A nanobody against the copper chaperone PCu(A)C

The nanobody covered a methionine-rich stretch of strands, together with the neighbouring loops, on the copper chaperone PCu(A)C from an unclassified Devosia. All structures and changes in binding were computed, and none was confirmed by measurement.

Target sequence: MKLLIVPALLGLLSVTPTLAHEGLVHDGCPIGQVFTAGDLTISGAYTRAMLPKAQVGGGYFVIENKGAAPDRLLGGSTEAAKSVQIHQMKMEGEMMKMGPVEGGLEIPAGGSVALTPGGYHAMLMGVGTPFKEGECLELTLKFEKAGEVPVLLNVAGSAADTPPEGGMDHSAHGMSPAQ

Starting nanobody: QVQLQESGGGLVQAGGSLRLSCAASGGTDSISYMAWFRQAPGKAREFAAGINLRNGSPDYEDSVKGRFTISRDNAKNTMYLQMNSLKPEDTAVYYCAAAFPFFDDDLLGFDFLNYWGKGTQVTVSS

Residues were numbered sequentially along each chain, not by an antibody scheme. Each mutant was made from the current lead, initially the starting nanobody.

The first mutant combined F100L, L108F and L113F in CDR3. Phe100 had rested on target Met89, Met96 and Met98, while Leu108 grazed target Ala54 to Val56 and Leu113 grazed target Arg48. The mutant's predicted grip was looser than before. No reliable pose emerged, but leucine may have fitted the flexible methionines less well than an aromatic ring.

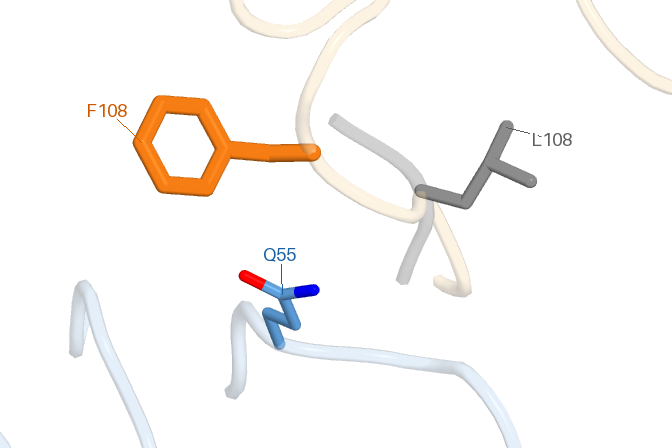
L108F is laid onto the earlier pose near target Gln55, with the old side chain gray, the new one orange and the target blue. Dashes in these pictures mark polar contacts in a single prediction; the description keeps to bonds found in a majority of the models.

Next came G109D, F110R and D111S in CDR3. Gly109 had brushed target Val56, and Phe110 lay against target Leu51. Asp111 touched target Arg48 and Gly57 and hydrogen-bonded to Tyr60 and the Gly58 backbone. The edits pushed predicted binding sharply upward, and all three were carried forward. Arg110 hydrogen-bonded to the backbone of target Pro52 and lay along Lys53 and Ala54, while Ser111 touched target Val56 and bonded to its backbone. Asp109 had no steady partner, and binder Tyr33 eased off target Leu51. The new backbone bonds probably suited this loop and strand, although no edit was tested alone.

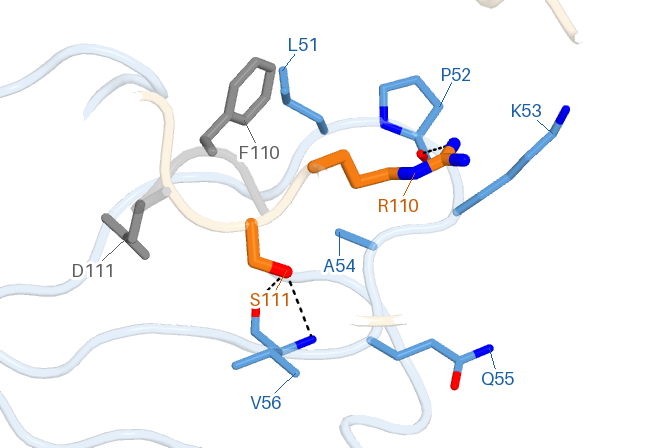
D111S and F110R are shown with target Leu51 to Val56, the old binder laid onto the new pose.

I31L, P58T and P101V changed a residue in each CDR. Ile31 had no steady contact, Pro58 skimmed target Lys53, and Pro101 sat against target Met95. Versus the current lead, the mutant was predicted to bind far worse. Val101 only grazed target Met96 to Met98. Binder Ser30 gained a bond to the target's Met96 backbone, but binder Phe37 left target Ser158. Removing two prolines may have loosened the loops.

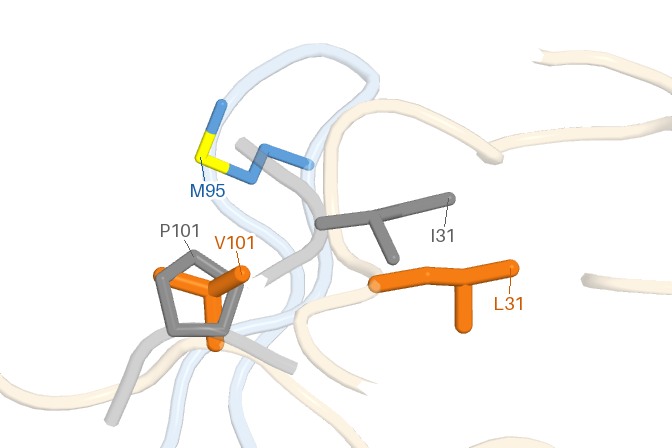
P101V and I31L are shown with target Met95.

S57R in CDR2 was joined by F100N and R110L. Ser57 had lightly touched target Lys53, Phe100 met target Met89, and Arg110 held the target's Pro52 backbone. The modelled grip was much looser, with no dependable pose. Plausible causes were a positive charge near the lysine, a polar amide among methionines and the loss of arginine's hydrogen bond.

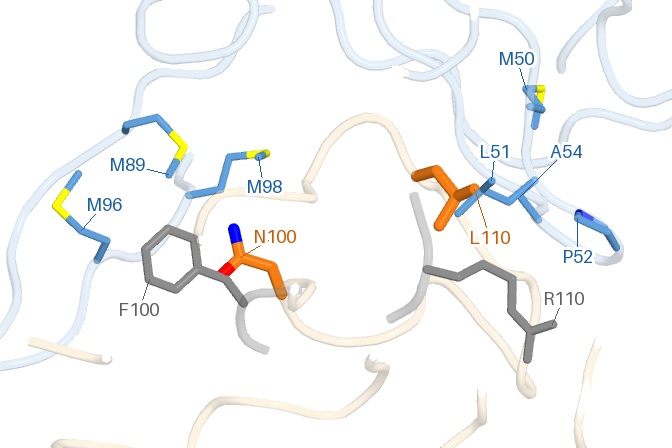
R110L and F100N are laid onto the earlier pose, with target residues including Pro52, Ala54 and Met89.

Another mutant carried Y33V in CDR1 with S111P and N114F in CDR3. Tyr33 had skimmed target Leu51, Ser111 bonded to target Val56, and Asn114 brushed target Met89 and Pro117. These edits drove computed binding steeply downward. The pose was uncertain, but proline lacks serine's hydrogen-bond donors and could have distorted the loop.

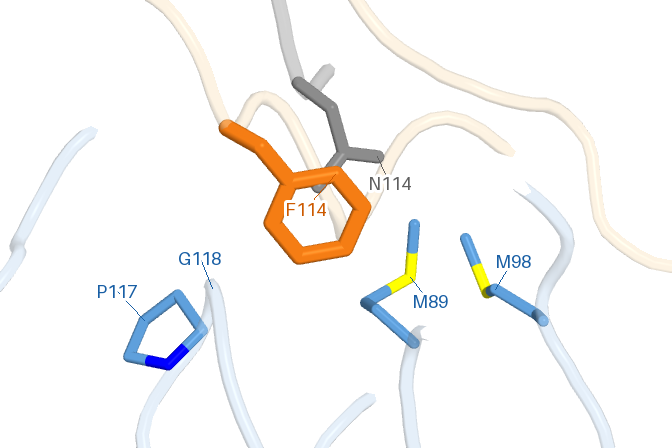
N114F is shown with target Met89, Met98, Pro117 and Gly118.

D59S in CDR2 accompanied F102Y and L107M in CDR3. Asp59 had touched target Pro52 and formed a salt bridge with Lys53, while Phe102 rested on target Met98 and Leu107 on target Gln55. Against the current lead, predicted binding was far worse. In a shifted pose, Tyr102 met target His87, Met98, Met123 and Met125, and Met107 met target Val56. Ser59 held nothing steadily, and binder Phe37 left target Ser158 and Ala159. The added packing apparently could not repay the lost salt bridge and framework contacts.

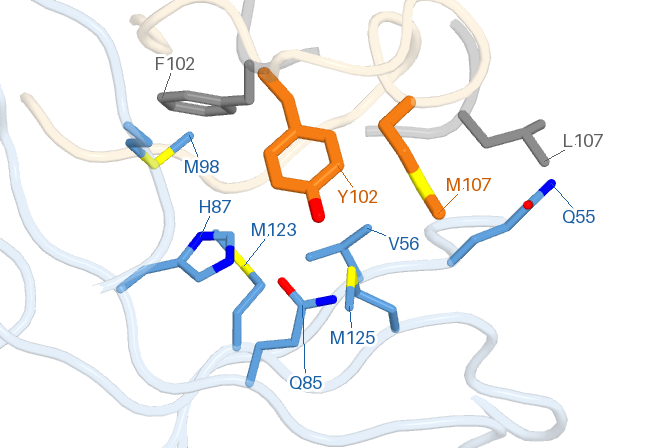
F102Y and L107M are shown with target residues including Gln55, Val56, His87 and Met98.

The same positions were then edited as D59S, F102L and L107I, again replacing the partners of target Pro52, Lys53, Met98 and Gln55. The expected grip was far looser, and the binder could not be placed reliably. The missing aspartate, shared with the previous mutant, was a reasonable suspect.

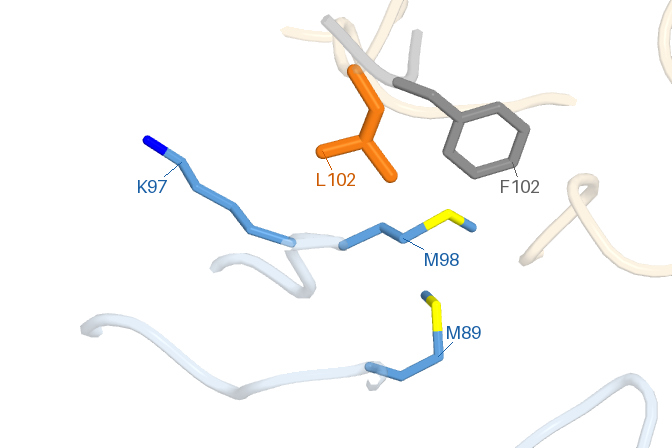
F102L is shown with target Met89, Lys97 and Met98.

F103L, R110E and F112V all fell in CDR3. Phe103 had lain on target Met123 and Arg110 along target Pro52 to Ala54, while Phe112 nestled among target Val56, Gly58, Met98, His121 and Met123. The edits sent predicted binding far downward, leaving no trustworthy pose. Valine probably underfilled the ring's site, and glutamate may have been a poor partner for a backbone that had accepted arginine's hydrogen bond.

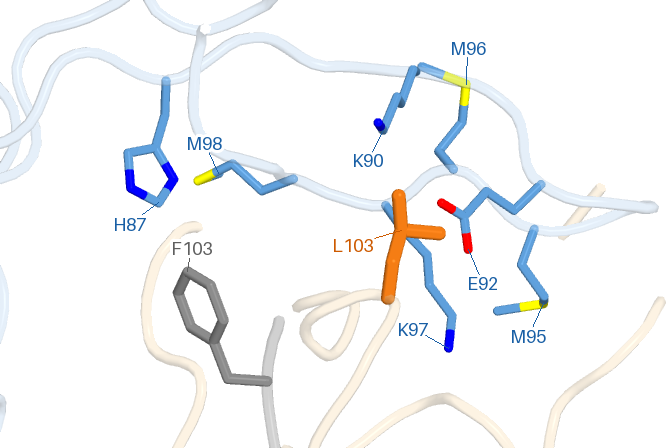
F103L is laid onto the earlier pose, with target residues including His87 and Met95 to Met98.

R110T, F112L and L113G followed. Arg110 had held the target's Pro52 loop, Phe112 occupied the patch around target Met98 and Met123, and Leu113 leaned on target Leu51. Compared with the current lead, this mutant was computed to bind much worse. Its contacts were unresolved, though shrinking three interface side chains presumably cost packing.

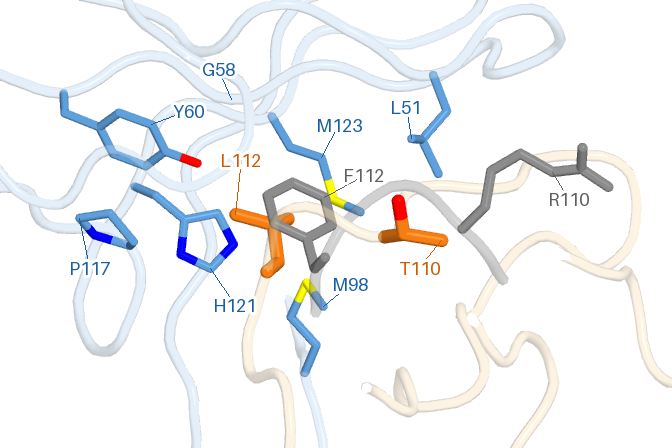
F112L and R110T are shown with target residues including Leu51, Met98, His121 and Met123.

S57Q, D59L and F102L replaced the serine and aspartate beside target Lys53 and the ring on target Met98. The predicted grip was much looser than before. No pose was convincing, but leucine could not have kept the salt bridge, which may explain part of the loss.

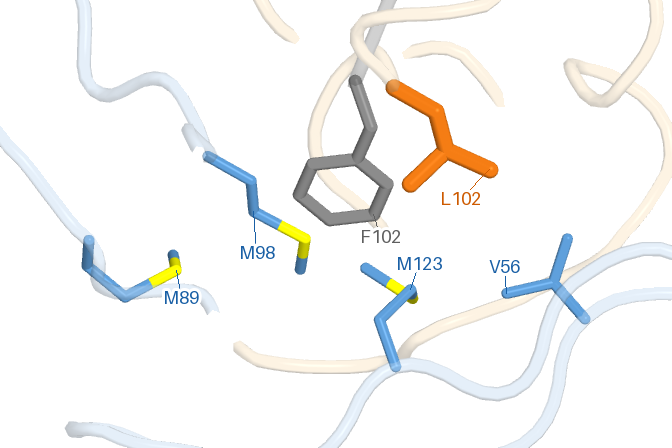
F102L is shown with target Val56, Met89, Met98 and Met123.

G27V in CDR1 came with D59Y and L107F. Gly27 had grazed target Met95, Asp59 paired with target Lys53, and Leu107 touched target Gln55. The edits pushed modelled binding downward. The pose moved, bringing Phe107 onto target Met125 and binder Ser30 onto target Met96. Val27 and Tyr59 found no steady partners, and binder Phe37 and Arg45 left target Ala159. Again, new packing seemed a poor exchange for the salt bridge and framework contacts.

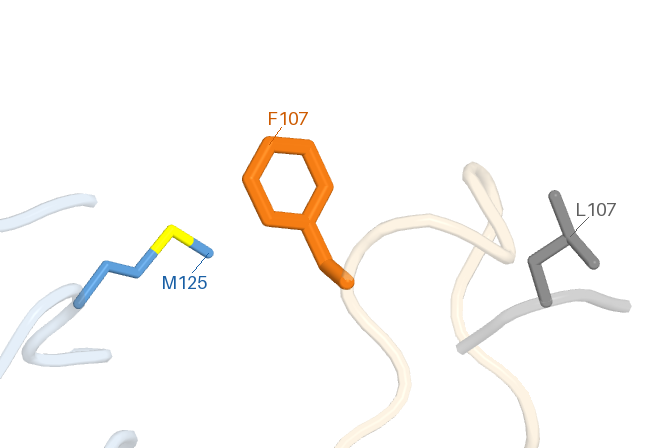
L107F is shown with target Met125, the old binder laid onto the new pose.

P101L, L113W and Y115D altered CDR3, where Pro101 had rested on target Met95, Leu113 met target Leu51, and Tyr115 brushed target Met96. Versus the current lead, expected binding was far worse. Trp113 kept the contact with target Leu51, but Leu101 merely grazed target Met96 and Asp115 had no lasting contact. Binder Phe112 traded target Val56 for Tyr60, and binder Ser111 gained a backbone bond to target Arg48. Thinner coverage of the methionines may have outweighed these gains.

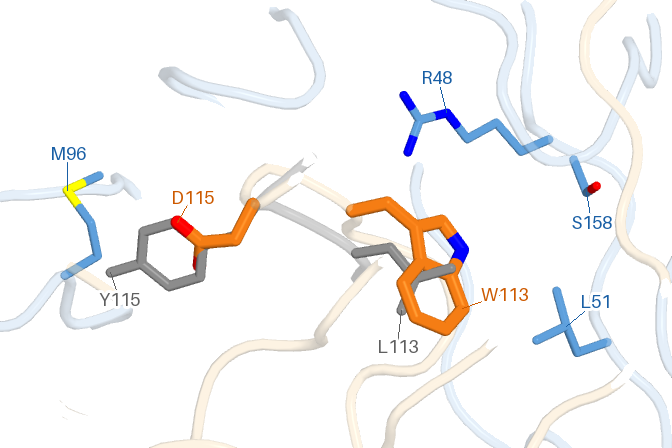
L113W and Y115D are shown with target Arg48, Leu51, Met96 and Ser158.

S57D, F102P and F103E were made together. Ser57 had skimmed target Lys53, while Phe102 and Phe103 lay on target Met98 and Met123, respectively. The predicted grip was tighter than before, and this mutant became the current lead. Asp57 formed a salt bridge with target Lys53, Pro102 stayed against target Met98, and Glu103 just reached target Lys97. Binder Tyr115 gained a hydrogen bond to the target's Met96 backbone. A second carboxylate at Lys53 plausibly helped, as might a stiffer CDR3, but their shares could not be separated.

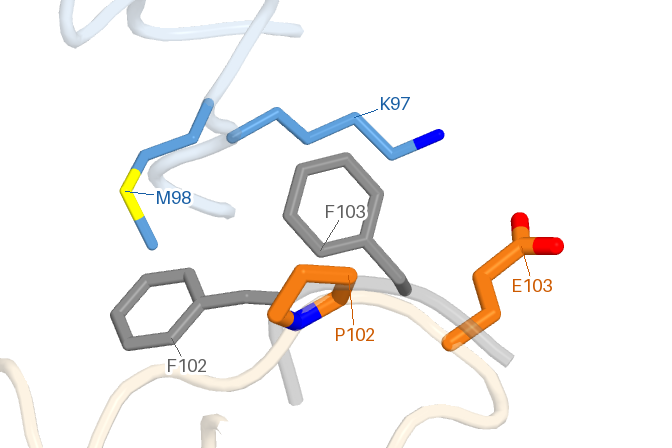
F103E and F102P are shown with target Lys97 and Met98, the old binder laid onto the new pose.

That lead received F100Y, S111P and Y115D. Phe100 had packed against target Met89 and Met95 to Lys97, while Ser111 and Tyr115 bonded to the target backbone at Val56 and Met96, respectively. The edits pushed computed binding sharply downward. In a displaced pose, Tyr100 still lay among methionines and Pro111 still touched target Val56, but both hydrogen bonds were gone, as was the salt bridge from binder Asp57. These polar losses probably mattered.

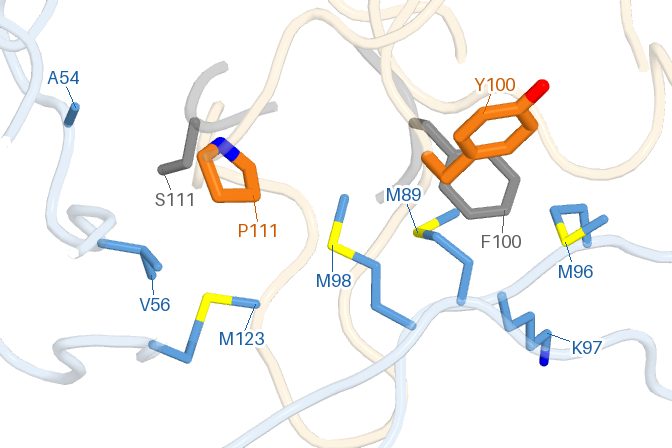
F100Y and S111P are shown with target residues including Val56, Met89, Met96 and Met98.

D29L in CDR1 was combined with D105Y and L108V in CDR3. Neither aspartate had a steady target contact, whereas Leu108 rested on target Val56. Against the current lead, the mutant was predicted to bind far worse. Tyr105 reached target Met125, but Leu29 and Val108 held nothing. The pose shifted, parting binder Asp57 from target Lys53 and bringing binder Glu103 near target Glu92. Lost packing and poorer charge pairing were likely contributors.

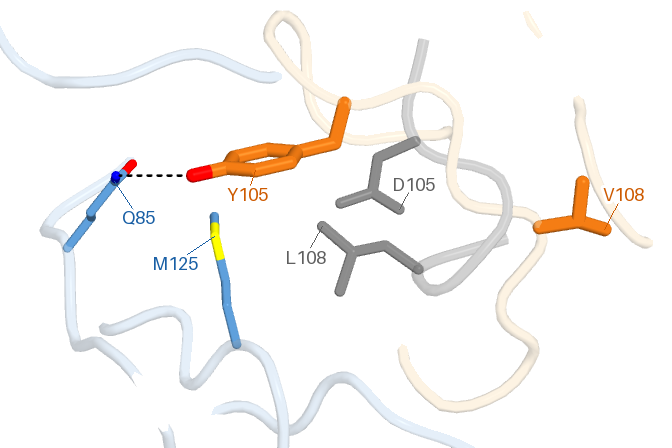
D105Y and L108V are shown with target Gln85 and Met125, the old binder laid onto the new pose.

The best design carried S57D, F102P, F103E, G109D, F110R and D111S. It was predicted to bind far better than the start, with moderate confidence in its modelled interface.

Final nanobody: QVQLQESGGGLVQAGGSLRLSCAASGGTDSISYMAWFRQAPGKAREFAAGINLRNGDPDYEDSVKGRFTISRDNAKNTMYLQMNSLKPEDTAVYYCAAAFPPEDDDLLDRSFLNYWGKGTQVTVSS

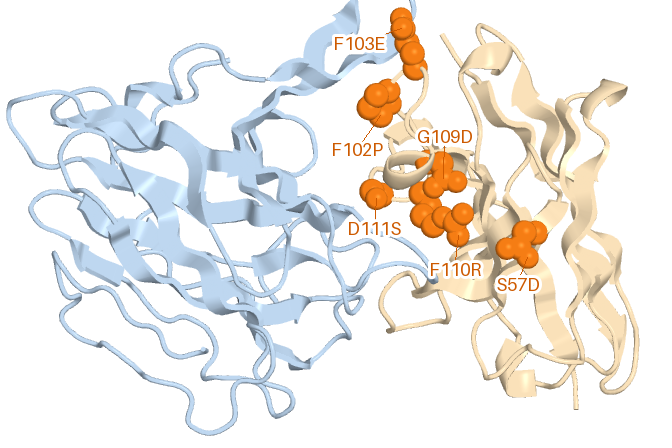
The final complex is shown with the target pale blue, the binder pale orange and the side chains changed from the start as orange spheres.

The predictions favored hydrophobic packing held in place by polar contacts, although grouped edits left each residue's role an inference. On the binder, they favored aromatic Phe100 and Phe112 against the methionine-rich strands, and Leu108 and Leu113 against target Val56 and Leu51. Framework Phe37, Arg45 and Trp116 covered target Ala159, while rings at binder positions 102 and 103 were dispensable in one combination. The preferred polar anchors were binder Asp57 and Asp59 beside target Lys53, and binder Arg110, Ser111 and Tyr115 bonded to the target backbone. The predictions disfavored mutants that removed these anchors, shrank Phe100 or Phe112, replaced Pro101, or reached target Met125 at the cost of the established pose.